Biochemist: The target is a response regulator receiver protein from Spirosoma, possibly just one domain: METTRSLSIFILDDNPFCGTITEQHIRNLDYTDVDLFTDEETCLNQLGRRPDIIFLDYPSKSPDGLDIIRKIGRINPDIYIVVFTDQENREATVHSRKYGAFDYVVRGHDDLNKIHTVLKKIEEVMTLLELRPPGSTTLHRS

The starting nanobody is: DVQLQESGGGLVQAGGSLRLSCAASGSTSGFYTMGWWRQAPGKEREFVARIRSSGSTRLADSVKGRFTISIDSAENTLALQMNRLKPEDTAVYYCFAIDYGFYWGQGTQVTVSS

Predicted starting complex, target first:
Amino acid sequence: METTRSLSIFILDDNPFCGTITEQHIRNLDYTDVDLFTDEETCLNQLGRRPDIIFLDYPSKSPDGLDIIRKIGRINPDIYIVVFTDQENREATVHSRKYGAFDYVVRGHDDLNKIHTVLKKIEEVMTLLELRPPGSTTLHRS
Amino acid sequence: DVQLQESGGGLVQAGGSLRLSCAASGSTSGFYTMGWWRQAPGKEREFVARIRSSGSTRLADSVKGRFTISIDSAENTLALQMNRLKPEDTAVYYCFAIDYGFYWGQGTQVTVSS
């Protein structure tokens, strides 16, 4: 099934090697509007291009780990932020979600699958909130 | 299990106000987004408003300036303040929440009479 709208995706990763691998994974899933940034200020200065998604793997300068998430949200609160983390940072990951990150990906084996899953989830949410053309959607009722 | 319980619906005259509430429970990670849809008889569901965990809000054009969405994070309670109500606002209003899944409540009826 063809995508009805191409997503614009930024990657902010201070490790250019890891960032390039992430970019290649996303492009292998047929996303073509993908940009890698290795510098926070450069990435934030480009938010006028209105990316839909930012994958974030970047050291935080604040004790709570949320300074970059807050900066992105002040500029454009509609951006879906996905945070990469490792297993030692589970507490920081839960904290990030509470303060505005959409989801997280634990680095390790199967990163491509995890990236694919979170991208599909974002597309489903965008469809449900009428941010994308209508498609097949499963709804839960409590 | 995620559970959503709406309250505050009722009958009100045009120009009046109502405040809807939605109590949410069951999520261990907190909700990313909460919001409201509505459905009038014979019509498709219509997005009304959402608020993200960041505090960011979005409202449908048809309700901007009249409705306000808010959340009380201490009580995990979503609210929709509806002012200057019109007969066209008559609908069942559904609370929704997004975490790892997408959930709706059972709805509360709002009826606006002339």

Structural biologist: All structures and effects of sequence changes here come from computational predictions, not measurements.

Biochemist: Numbering sequentially along each chain, what does T33A+R58N+F102P do to the nanobody?

Structural biologist: Predicted affinity is higher, making this the incumbent. The starting design has no reliable placement, but now binder A33 rests on target L129 and binder P102 on target L128, while binder N58 only grazes the surface. Compact nonpolar side chains plausibly suit these leucines, though no single change can take the credit.

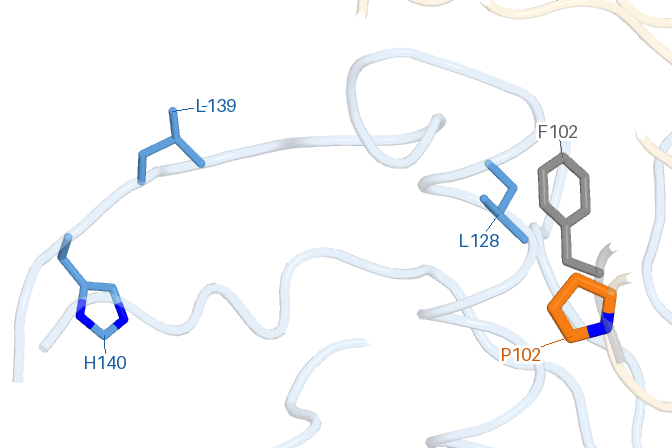
F102P near target L128, L139 and H140, with the old side chain gray, the new one orange and target residues blue. Here and below, any dashes link polar atoms that lie close in one sampled model; some don't hold up in repeat predictions, and the text doesn't count them.

Biochemist: What about Y32F+S56Y?

Structural biologist: It is computed to be unfavorable and is dropped. In the incumbent, Y32 lies against target Y80, A101 and F102, and S56 hydrogen-bonds to target D78. The variant cannot be placed confidently. Tyrosine may be too bulky at 56, but this trial cannot separate the changes.

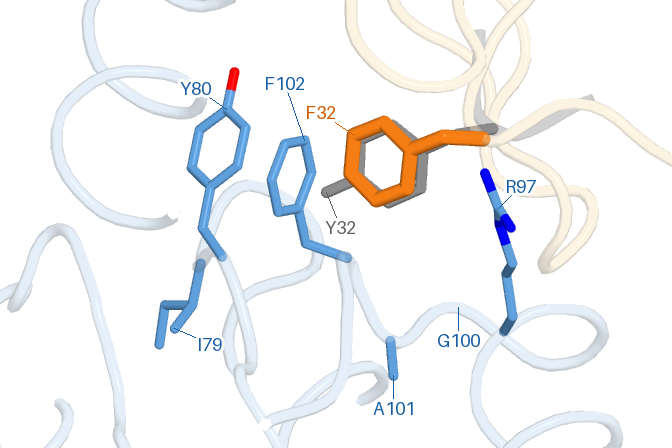
Y32F among target Y80, A101 and F102.

Biochemist: And S29L+L59I?

Structural biologist: The pair is computed to be favorable and carries forward. Binder L29 only brushes target V94 and R97, and position 59 makes no lasting contact either way, so direct contacts explain little. Elsewhere, binder G30 gains a backbone hydrogen bond to target R97, and binder Y100 meets target D103.

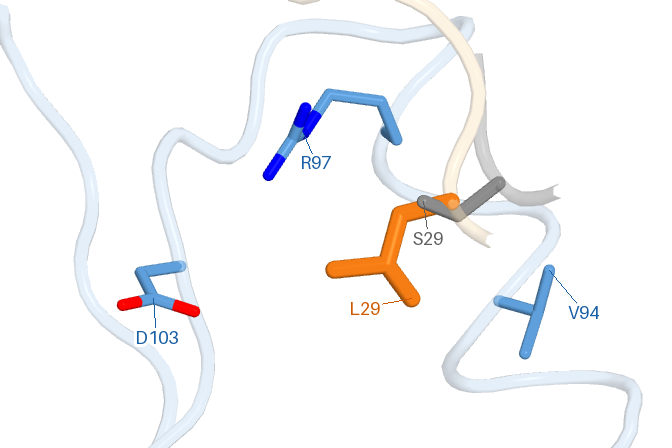
S29L near target V94 and R97, with the old binder laid onto the new pose.

Biochemist: What does Y32F do alone?

Structural biologist: Predicted affinity is higher, so F32 stays. The CDR1 ring keeps its contacts with target Y80, R97, A101 and F102 and adds V125. This largely nonpolar patch seems to prefer a ring without a hydroxyl, which casts suspicion on S56Y in the earlier pair.

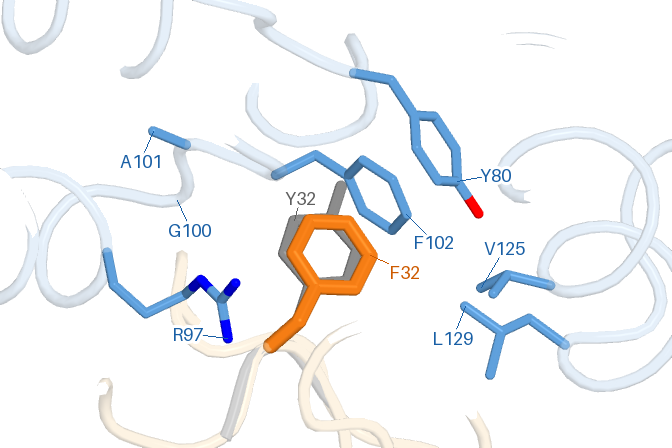
Y32F beside target Y80, F102 and V125.

Biochemist: How does I98V+Y100G fare in CDR3?

Structural biologist: It is computed to be favorable, and both join the incumbent. V98 keeps the contact with target V125. Y100 rested on target F102, D103 and K121, whereas glycine only skims that area, and binder F96 now reaches target L128. Less bulk may let the loop settle better.

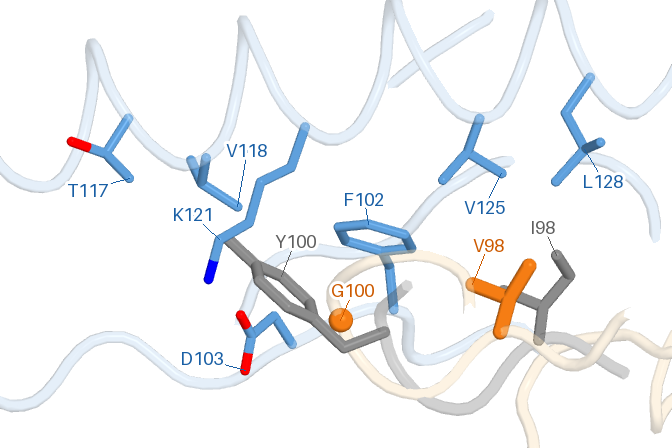
I98V+Y100G near target F102, K121 and V125.

Biochemist: What happens with G30P+F32Y?

Structural biologist: Predicted affinity is lower, so the incumbent stands. Binder position 30 loses its backbone hydrogen bond to target R97, and the ring at 32 loses target V125. New hydrogen bonds from binder R50 and R52 apparently do not compensate.

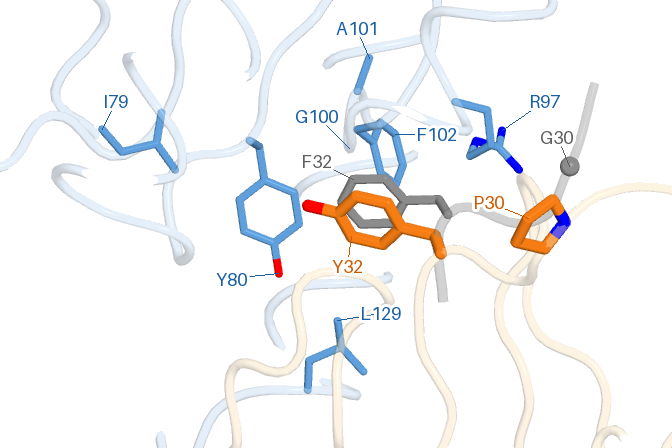
G30P+F32Y near target Y80, R97 and F102.

Biochemist: And F96Y+V98T?

Structural biologist: That is computed to be strongly unfavorable, and neither is kept. Binder F96 and V98 covered target L128, L129 and V125, but the variant has no dependable placement. Both changes bring hydroxyls to a greasy surface, where burying them is probably costly.

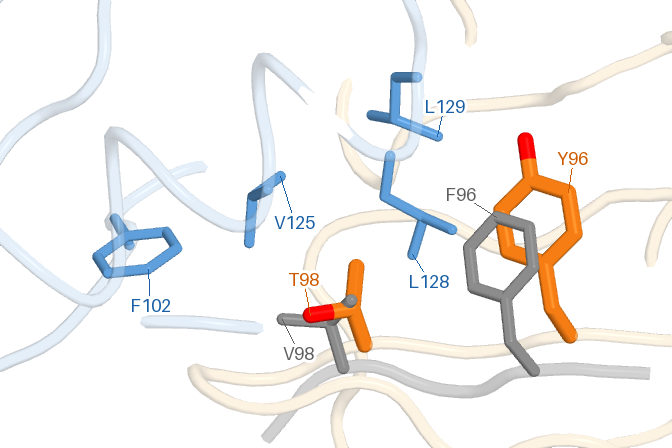
F96Y+V98T beside target V125, L128 and L129.

Biochemist: What about F32Y+A33T?

Structural biologist: Predicted affinity is far lower, so the pair is discarded. Binder position 32 loses target V125, and 33 loses target L129. The nanobody shifts, gaining a salt bridge from its R52 to target D78 but pulling its F47 off target L129 and E130. Branched threonine may not fit where alanine does.

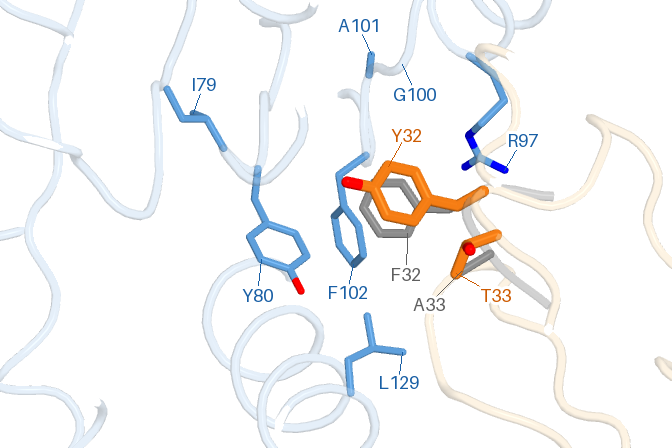
F32Y+A33T near target Y80, F102 and L129.

Biochemist: How does F31Y+S56G+F96M compare?

Structural biologist: Predicted affinity is about unchanged, and the incumbent remains. Either ring at binder position 31 only grazes target R97. G56 gives up the hydrogen bond to target D78, and M96 retains just a light touch on target L129. The contacts do not explain why these losses cost so little.

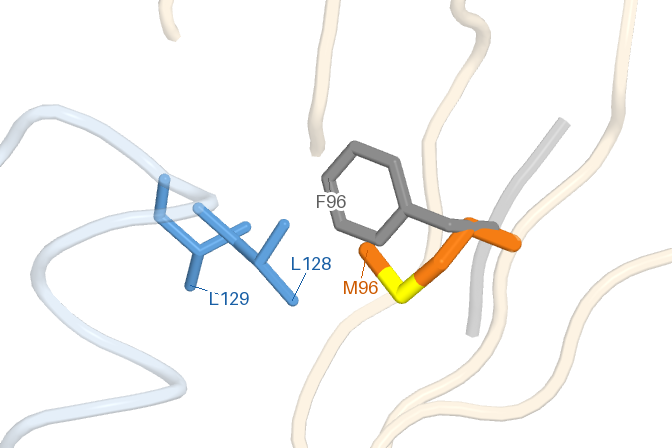
F96M beside target L128 and L129.

Biochemist: And F32Y by itself?

Structural biologist: It is computed to be unfavorable, so phenylalanine stays. Tyrosine picks up target G100 but again loses V125, and binder F47 leaves target L129. This supports the inference that the hydroxyl seats the ring less well.

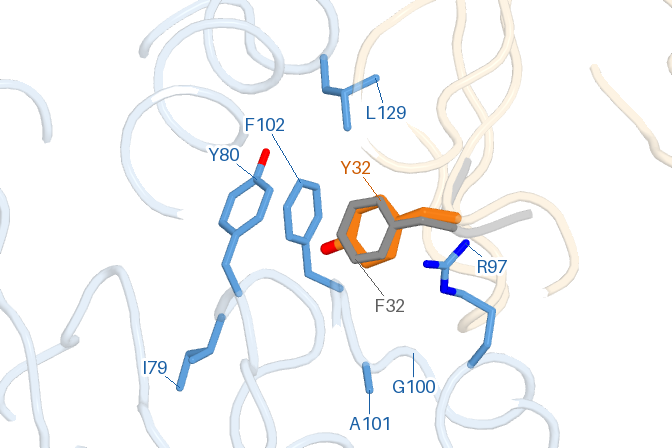
F32Y among target Y80, G100 and F102.

Biochemist: What comes of F32N+F96Y+D99Y?

Structural biologist: Predicted affinity is much lower, and the incumbent holds. No convincing arrangement emerges. The changes remove the binder's ring at 32, add a hydroxyl by target L128 and L129, and remove the charge that paired binder D99 with target R97. Any of these could contribute.

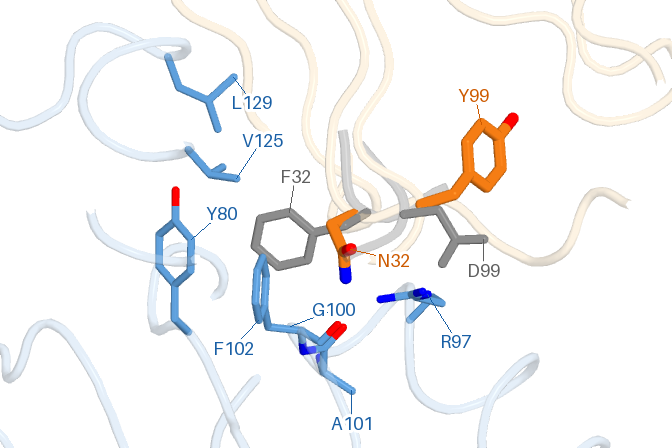
F32N+D99Y near target Y80, R97 and F102, with the variant laid onto the earlier design's pose.

Biochemist: What does G30P do alone?

Structural biologist: It is computed to be roughly neutral and is not adopted. Proline trades glycine's backbone hydrogen bond to target R97 for packing against V94 and R97, and binder L29 also settles on target V94. The gains and loss may cancel.

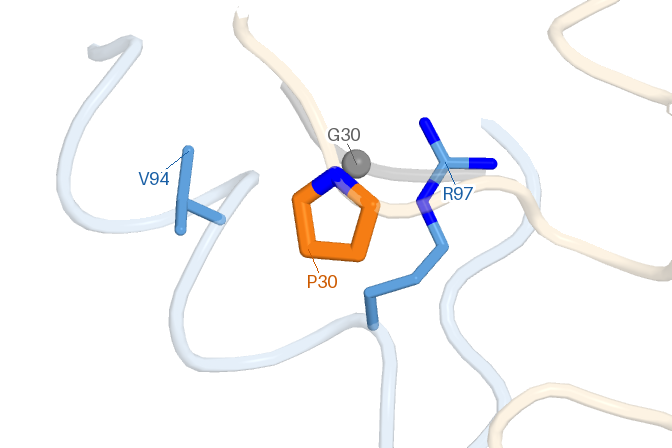
G30P beside target V94 and R97.

Biochemist: And G30P+F96I+G101N?

Structural biologist: Predicted affinity is higher, and all three carry forward. Here P30 both presses against target V94 and R97 and keeps the backbone hydrogen bond. Binder I96 holds target L128 but releases L129, which binder F32 and R50 now engage. Binder N101 brushes target K121, while binder D99 loses its salt bridge. Since proline alone was neutral, the gain seems to need one or both companions.

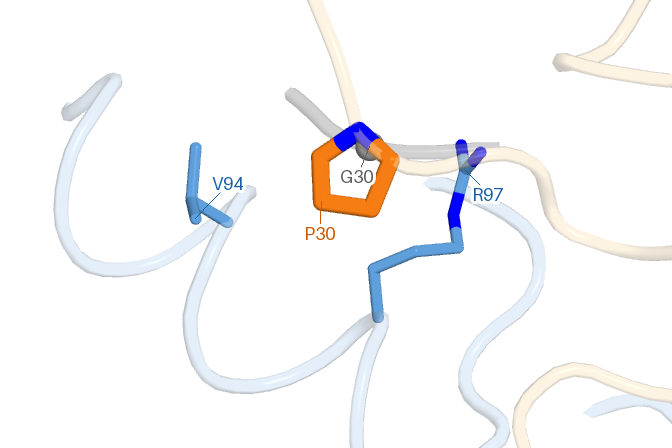
G30P with target V94 and R97.

Biochemist: How about P30F+D99Y+G100S?

Structural biologist: The set is computed to be unfavorable and is left behind. Binder F30 reaches target R97 and K98 but loses V94 and the backbone hydrogen bond. Binder Y99 and S100 make only glancing contacts, and binder P102 comes off target E124. Added bulk may unsettle both loops.

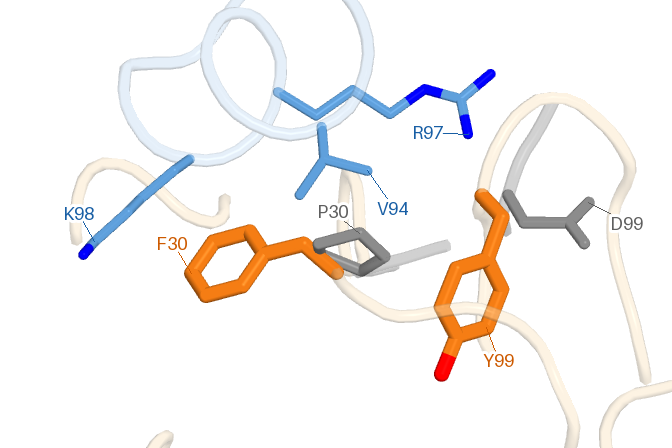
P30F+D99Y near target V94, R97 and K98.

Biochemist: And F32Y+G100Y?

Structural biologist: Predicted affinity is lower, so neither stays. Binder Y100 regains target F102, D103 and K121, but binder Y32 loses target V125 and L129. F32Y was already unfavorable alone, so the share owed to G100Y is unclear.

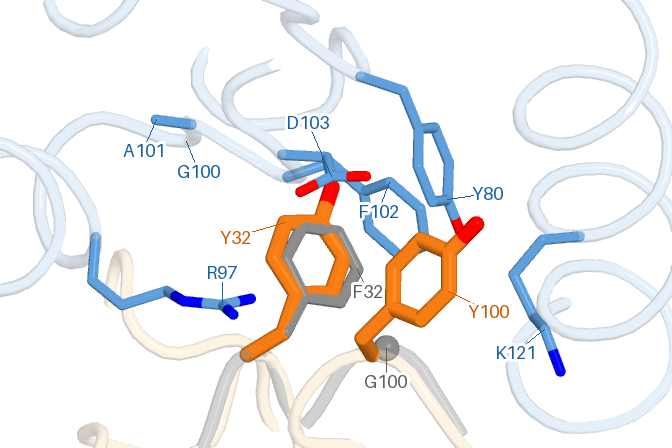
F32Y+G100Y near target Y80, F102, D103 and K121.

Biochemist: Which design is best overall?

Structural biologist: The incumbent carrying S29L+G30P+Y32F+T33A+R58N+L59I+F96I+I98V+Y100G+G101N+F102P has a confidently modelled interface and far higher predicted affinity than the start. Its sequence is: DVQLQESGGGLVQAGGSLRLSCAASGSTLPFFAMGWWRQAPGKEREFVARIRSSGSTNIADSVKGRFTISIDSAENTLALQMNRLKPEDTAVYYCIAVDGNPYWGQGTQVTVSS

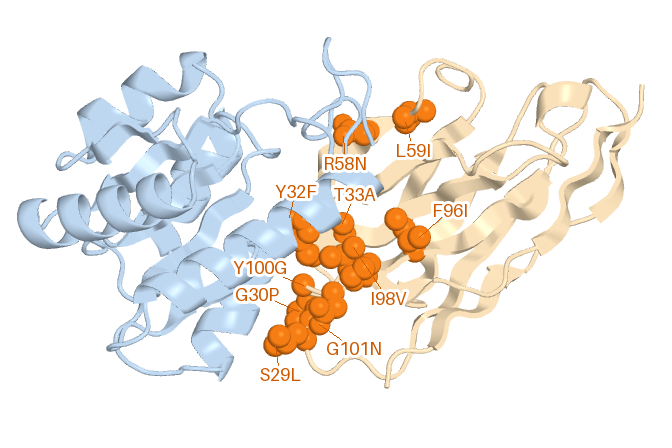
The final complex, with the target pale blue, the binder pale orange and side chains that differ from the start as orange spheres.

Biochemist: So what does this target want from a binder?

Structural biologist: The predictions favor nonpolar cover for target V125, L128 and L129 and the adjoining Y80, A101 and F102. On the binder, phenylalanine at 32 has the firmest support, beating tyrosine in single changes in both directions. Compact A33, I96, V98 and P102 complete the cover with framework W37 and F47, while P30 meets target V94 and R97, and binder position 100 stays small. Those substitutions were favorable only in combinations.

Polar CDR2 residues secure the edge. Binder R50 forms salt bridges with target D78 and E130, and binder R52, S53, S54 and N58 hydrogen-bond to the target's backbone. Binder S56 also bonds to target D78, though that bond may be dispensable.

The predictions argue against tyrosine at binder position 32 and, less certainly because the changes came in groups, against hydroxyls at 96 and 98, threonine at 33, and large aromatic rings at 30, 56 and 99.